The nanobody covered a patch of a PadR family transcriptional regulator from Microbacteriaceae where a helix runs out into a glycine-proline loop, with strands lying alongside. Every structure and every effect on binding described here was computed, not measured.

Target sequence: MTTSVGAQLRKGVVEYCVLGLLQQGPMYGWLISERLVSLGLIGSIGTLYPLMTRLRERELIAAHADDSDSARPRKYYALTSQGLAELEQFRSQWAPFASAVEEVTQSRTSTSTTDIIGSRDPREAGDQ

Starting nanobody: EVQLVESGGGVVQPGRSLRLSCAASGFTISSYALHWVRQAPGKGLEWIGNIYLNGFKFYNPSLKSLVTISRDDSTNTLYLQMNSLRAEDTAIYYCARSNNVGPFASPLDDLDSWGKGTLVTVSS

Predicted structure:
């Protein structure tokens, strides 16, 4: 498995997934990696380190030493105010972006199904 | 309507342990940061600690060895375990909720909903 379509798709969004995890509270680095791997958002922990370094250099997250448990000193990450602002920008742009991509790439093989749907989801190839 | 109701207070002897409960209604406690705060007679508010949406906890360093915060999402209840109680632990104990779900705010500045408090008196 290599430079698949999935890998290209994840490249643009995975850093915001890290910010989203941290909005729920601080997290140890190993837990961030476990959650992202389990969700299929990164392939391995080796992918995470460069990502976390870049996020720290952009001041979107901060790393802290956790000395409160002297038997198991650990490092945790927390979202910064700038990181929250960046995440909010991502959320505001994601839905219209995803809808636009779906509109131009979706295969339309049945027209009758779109006539029945009344919910406000990403735009169907028809108008809504 | 958001409500927080503390219970479990009362008179307790020095050296003993006590567990306080905070029953929440009108919201799901796993969706907010939750805090314990106390106020001794004639004194200001003292933040005890919190638990974030993801279970991560912080404690006031001066109280860290004496307290443990936990929650039970199935009963929508927050708990404060206090050990080795001393006379200076006599206070009204409040639970409170924070709208700010991130780790970047001062604990007391973002508390938007408070319980009525439960009095703990440590008396010999």
């Amino acid at each position: 498995m290599t430079t698949s379509v999935g890998a290209q798709l994840r490249k643009g969004v995975v850093e915001y997934c890290v910010l989203g995890l941290l909005q729920q509270g601080p997290m140890y680095g190993w837990l961030i990696s476990e959650r992202l791997v389990s969700l299929g958002l990164i392939g391995s922990i080796g992918t995470l380190y460069p990502l976390m370094t870049r996020l720290r250099e952009r001041e979107l997250i901060a790393a802290h030493a956790d000395d409160s448990d002297s038997a198991r000193p650990r490092k945790y990450y927390a979202l910064t105010s700038q990181g929250l602002a960046e995440l909010e920008q991502f959320r505001s742009q994601w839905a219209p972006f995803a809808s636009a991509v779906e509109e131009v790439t979706q295969s339309r093989t049945s027209t009758s199904t779109t006539d029945i749907i009344g919910s406000r989801d990403p735009r169907e190839a028809g108008d809504q | 309507e958001v409500q927080l109701v503390e219970s479990g207070g009362g008179v307790v002897q020095p050296g003993r342990s006590l567990r306080l409960s905070c029953a929440a209604s009108g919201f799901t406690i796993s969706s907010y940061a939750l805090h314990w705060v106390r106020q001794a007679p004639g004194k200001g508010l003292e933040w005890i600690g919190n638990i974030y949406l993801n279970g991560f906890k912080f404690y006031n360093p001066s109280l860290k060895s004496l307290v443990t915060i936990s929650r039970d999402d199935s009963t929508n209840t927050l708990y404060l375990q206090m050990n080795s109680l001393r006379a200076e632990d006599t206070a009204i104990y409040y639970c409170a909720r924070s709208n700010n779900v991130g780790p970047f705010a001062s604990p007391l500045d973002d508390l938007d909903s408070w319980g009525k408090g439960t009095l703990v008196t440590v008396s010999s």

Numbering is sequential along each chain, with no antibody scheme. At the start, CDR2 made most of the contacts: Y52, L53 and N54 lay along target Q24 to P26, while F56 and F58 bridged target P26 and Y76. Framework K64 touched target S68, and P103 in CDR3 met target A78. Each mutant was made from the best design so far, called the baseline.

## Mutant 1

G102V+S106K+P107A changed three CDR3 residues that had no lasting contact with the target. It far outperformed the start in silico and became the baseline. V102 now rested against target T80 and L84, while K106 and A107 stayed clear. Valine plausibly supplied nonpolar surface that glycine lacked, though the other two mutations may have helped by reshaping the loop.

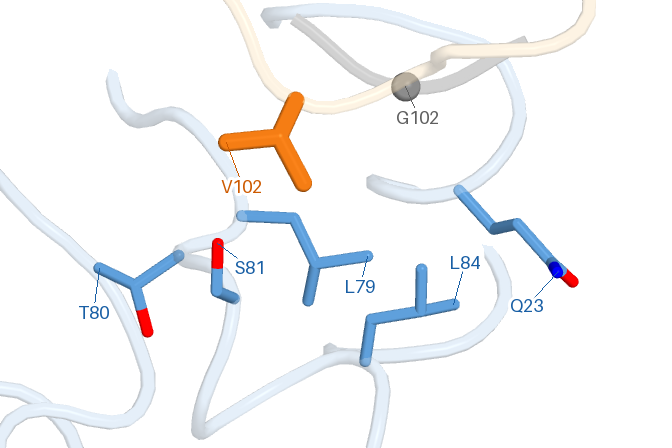
G102V near target T80 and L84, with the old residue gray, the new side chain orange and target residues blue. Here and below, any dashes link polar atoms that lie close in one sampled model; the discussion ignores those that don't recur across predictions.

## Mutant 2

F56V+P103Y+F104H altered three contacts: F56 lay on target P26, Y28 and Y76, P103 on target P26 and A78, and F104 on target H64 and Y76. By the score, it was far inferior to the baseline. V56 only grazed target P26, H104 kept just target H64, and Y103 hydrogen-bonded to target S81. That bond apparently could not make up for losing both rings against target Y76.

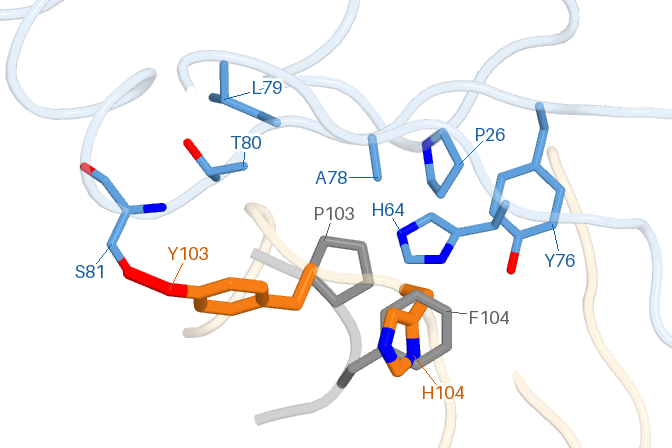
P103Y and F104H with target H64, Y76, A78 and S81.

## Mutant 3

Y52A+N54L+F56N removed the F56 ring, the Y52 ring lying over target G25 and P26, and the N54 amide that hydrogen-bonded to their backbone. The mutant badly underperformed in silico. No reliable binding pose emerged, probably because CDR2 lost packing and polar anchoring together.

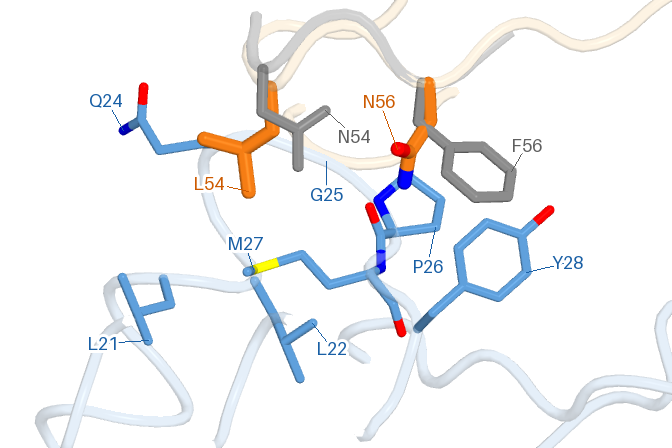
N54L and F56N, laid onto the baseline pose, beside target Q24 to Y28.

## Mutant 4

In L34M+F58L+D110Y, only F58 had been at the interface, against target P26 and Y76. This mutant was superior by the score, and all three mutations entered the baseline. L58 merely brushed target Y76, and neither M34 nor Y110 engaged the target. The contacts do not explain the gain; an indirect effect on loop shape is possible.

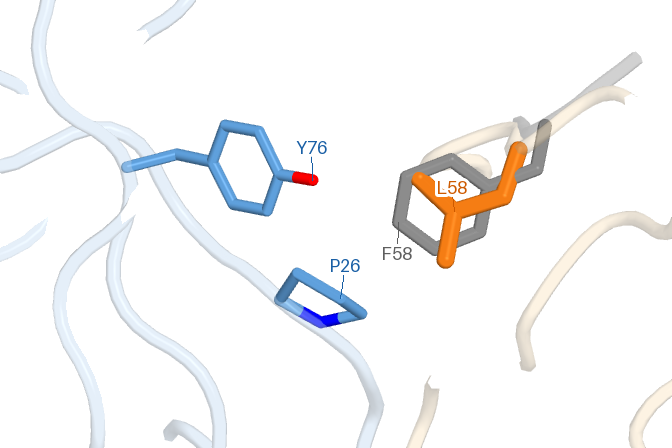
F58L beside target P26 and Y76.

## Mutant 5

Y52F+N54G+F104V changed two residues on the target's glycine-proline loop and the ring spanning target H64 and Y76. It underperformed the new baseline in silico by a wide margin and could not be placed with confidence. Phenylalanine preserved the ring at 52, so the missing N54 amide and F104 ring are the likelier causes.

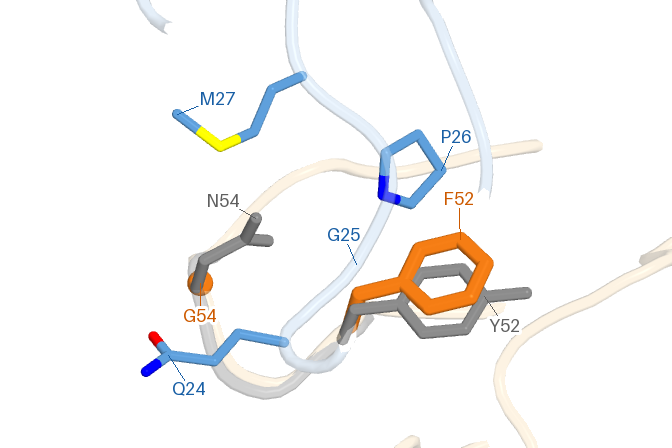
N54G and Y52F with target Q24 to M27.

## Mutant 6

L58F+P103I+A107S replaced the leucine skimming target Y76, the proline on target A78 and an alanine off the interface. The result was much inferior by the score. F58 regained target P26 and Y76, binder K64 reached target S68, and F104 added target A78. However, I103 took up target T80 while V102 lost it, suggesting an unfavorable rearrangement of CDR3 despite the added contacts.

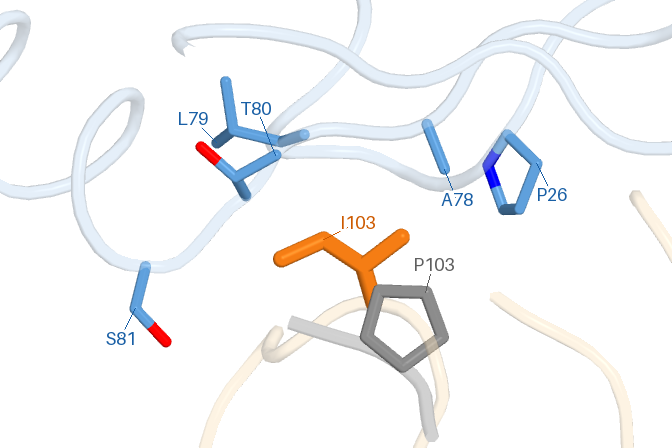
P103I near target A78 to S81.

## Mutant 7

Y52V+F56L+V102M exchanged both rings on target P26 for aliphatic side chains and replaced the valine that now sat on target L79 and T80. In silico it underperformed heavily, with no dependable pose. Hydrophobicity alone seemed insufficient, perhaps because flat aromatic faces fit a proline ring particularly well.

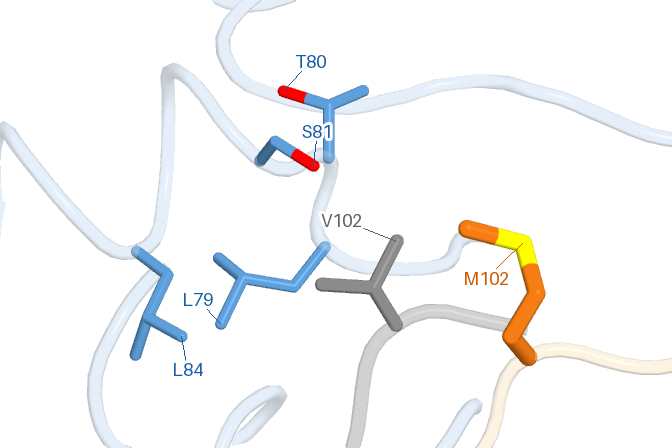
V102M, laid onto the baseline pose, near target L79, T80 and L84.

## Mutant 8

A33L+L58F+N99Q enlarged two residues without stable target contacts, along with L58 at the edge of target Y76. It proved far inferior by the score. F58 again lay on target P26 and Y76, while L33 and Q99 stayed off the target, and V101 lost its contact with target Q23. The added bulk may have displaced CDR3.

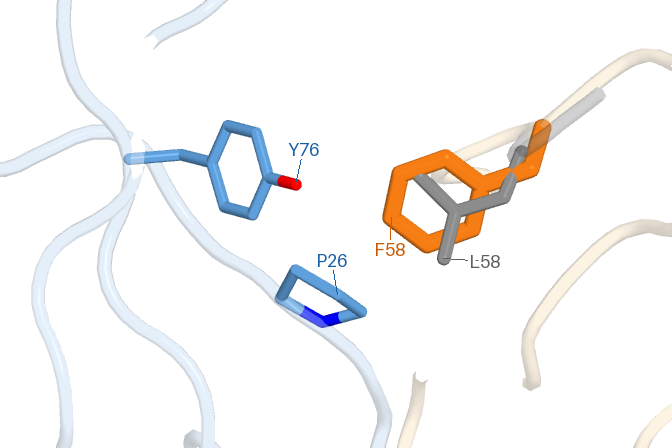
L58F beside target P26 and Y76.

## Mutant 9

Y52M+V102T+F104Y changed the ring over target G25 and P26, the valine on target L79 and T80, and the ring on target H64 and Y76. The combination greatly underperformed in silico. M52 preserved its contacts, but T102 only skimmed target L79 to S81, and Y104 disengaged. The new hydroxyls may have been costly to bury.

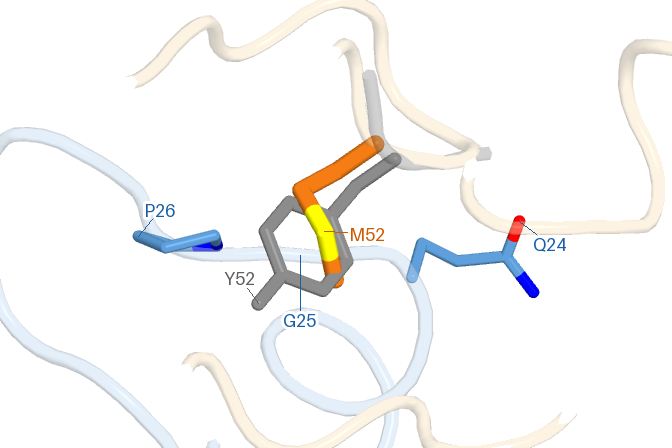
Y52M with target Q24, G25 and P26.

## Mutant 10

L53I+F56L+F104Y altered both rings on target Y76, plus L53, which met target Q24 through packing and a main-chain hydrogen bond. By the score it was markedly inferior. The pose moved: I53 scarcely reached target Q24, L56 retained only target P26, and Y104 only target H64. V102 and P103 also came off target T80 and A78, respectively, suggesting that the two loops depended on each other for placement.

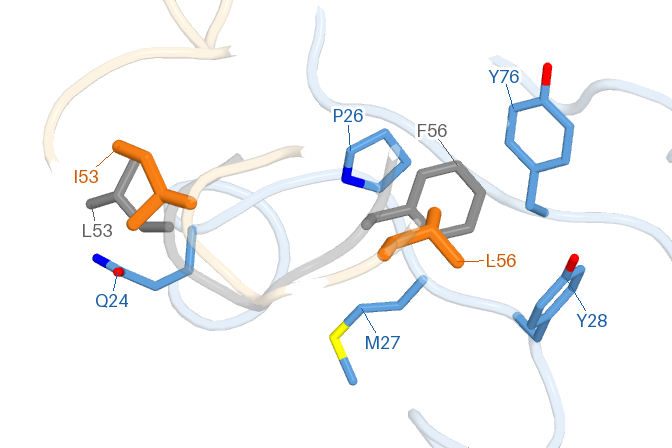
F56L and L53I with target Q24, P26, Y28 and Y76.

## Mutant 11

Y52K+L53F+F104V put a charge at the position over target G25 and P26, enlarged the residue on target Q24 and shrank the one on target H64 and Y76. It underperformed sharply in silico. The pose was uncertain, so lost aromatic packing in both loops is only a plausible explanation.

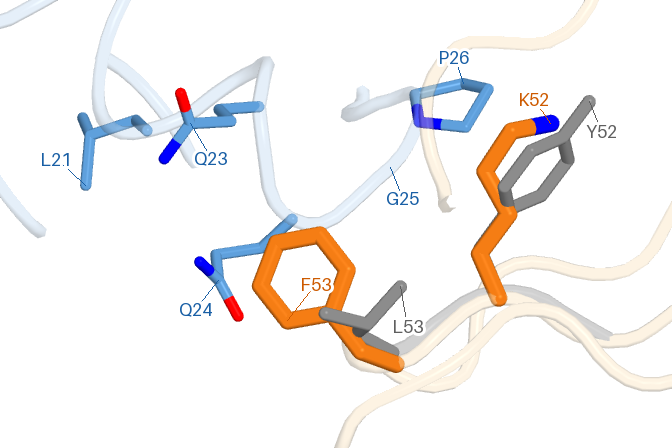
Y52K and L53F, laid onto the baseline pose, near target Q23 to P26.

## Mutant 12

N54V+V101Y+V102Y replaced the asparagine bonded to the target loop, the valine on target Q23 and its neighbor on target L79 and T80. This was far inferior by the score and gave no convincing pose. A valine side chain cannot hydrogen-bond, and adjacent tyrosines may have crowded CDR3.

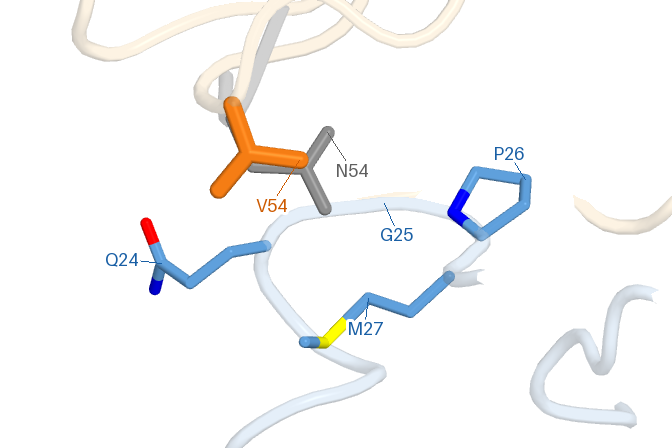
N54V, laid onto the baseline pose, beside target Q24 to M27.

## Mutant 13

Y52L+N54T+F56V changed the three CDR2 residues surrounding target P26. The baseline outperformed it by a large margin in silico, and the mutant's placement was unresolved. Threonine is polar but shorter than asparagine, so it may have missed the target backbone, with neither ring left to compensate.

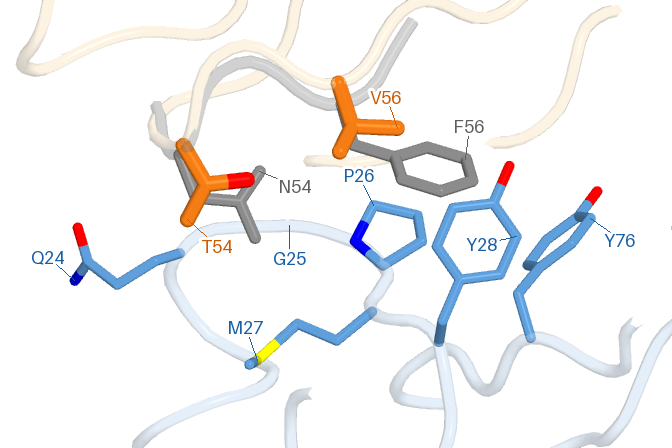
N54T and F56V, laid onto the baseline pose, with target G25, P26, Y28 and Y76.

## Mutant 14

L53D+N54D+V102L made both residues on target Q24 acidic and lengthened the one on target L79 and T80. The score rated it greatly inferior, and no trustworthy pose was found. Aspartate resembles asparagine in shape but lacks its side-chain hydrogen-bond donor, and two negative charges near backbone carbonyls were probably unfavorable.

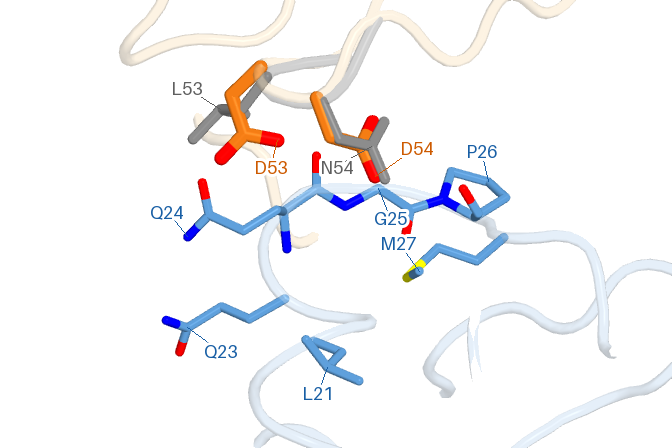
N54D and L53D, laid onto the baseline pose, near target Q24, G25 and P26.

## Mutant 15

In Y52P+V101I+P103L, the tyrosine had covered target G25 and P26, the valine target Q23, and the proline target A78. The mutant strongly underperformed in silico. I101 still touched target Q23, but P52 kept only target G25 and L103 left the interface, making those two the likelier culprits.

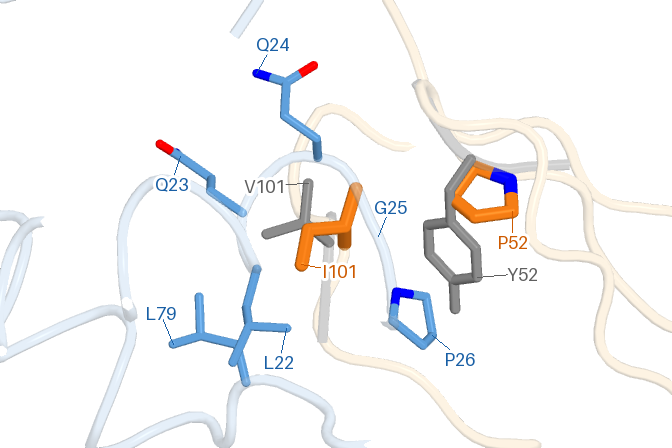
V101I and Y52P with target Q23, G25 and P26.

## Mutant 16

F56H+V101L+V102E changed the ring on target P26, Y28 and Y76 and the valine pair covering target Q23, L79 and T80. It was inferior by the score, and by a long way. H56 kept the same partners, but L101 lost contact, E102 traded packing for a hydrogen bond to target S81, and F104 slipped from target H64. The cost probably lay mainly in CDR3 packing.

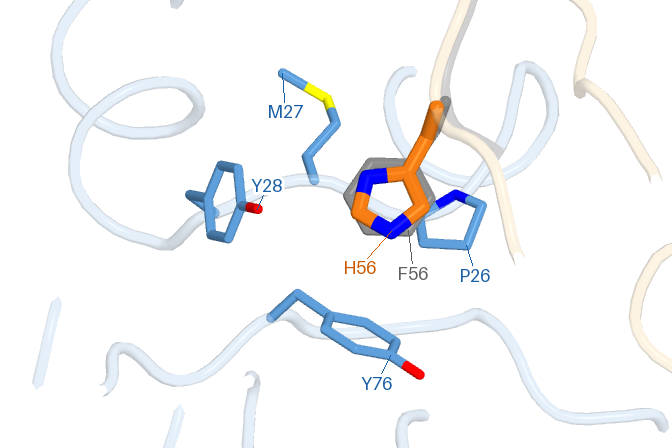
F56H among target P26, Y28 and Y76.

## Mutant 17

Y52M+L58A+P103G replaced the tyrosine on the target loop, the leucine brushing target Y76 and the proline on target A78. In silico, it substantially underperformed. M52 held target G25 and P26, A58 had no persistent contact, and G103 formed a main-chain hydrogen bond with target L79. Glycine may have loosened a loop that proline had kept in shape.

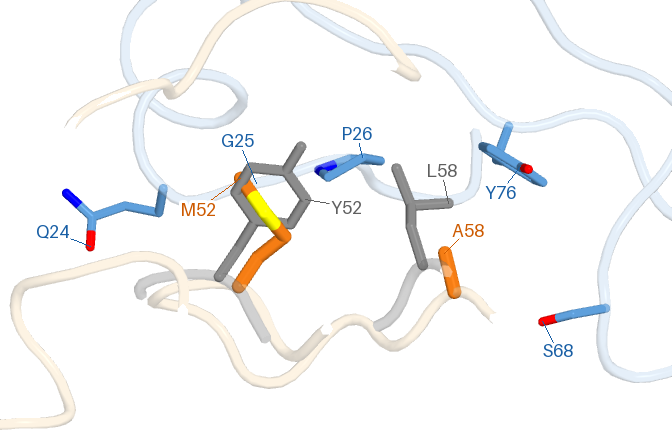
Y52M and L58A with target G25, P26 and Y76.

## What the target wants

Mutant 4 was the best overall. It carried G102V+S106K+P107A together with L34M+F58L+D110Y, far outperformed the start in silico and had a confidently predicted interface.

Final nanobody: EVQLVESGGGVVQPGRSLRLSCAASGFTISSYAMHWVRQAPGKGLEWIGNIYLNGFKLYNPSLKSLVTISRDDSTNTLYLQMNSLRAEDTAIYYCARSNNVVPFAKALDYLDSWGKGTLVTVSS

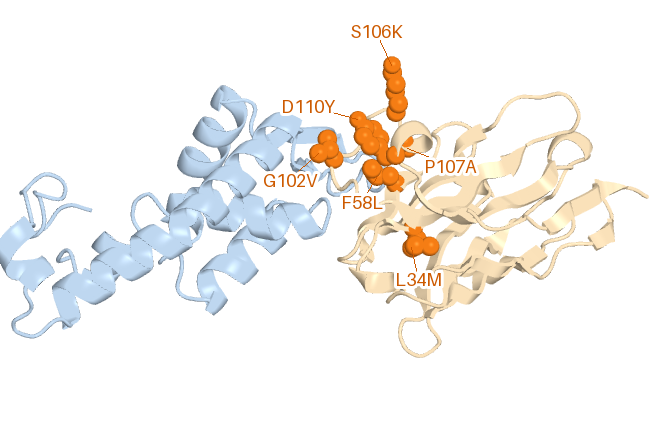
The final complex, with the target pale blue, the nanobody pale orange and side chains that differ from the start as orange spheres.

The predictions favor a CDR2 that combines backbone recognition with aromatic packing. L53 and N54 paired their main chain with target Q24, and N54 also hydrogen-bonded to the backbone of target G25 and P26; every mutant that replaced N54 lacked a reliable pose. Y52 covered target G25 and P26, and F56 joined target P26 to Y28 and Y76.

In CDR3, they favor compact nonpolar residues followed by a ring: V101 on target Q23, V102 on target L79 and T80, P103 on target A78, and F104 across target H64 and Y76. Position 58 needed little contact, as leucine served in the best design.

The predictions argue against stripping the rings from 52, 56 and 104, placing charges along 52 to 54, or trading CDR3 packing for an isolated hydrogen bond. Because mutations always came in threes, each of these preferences is an inference from combined changes.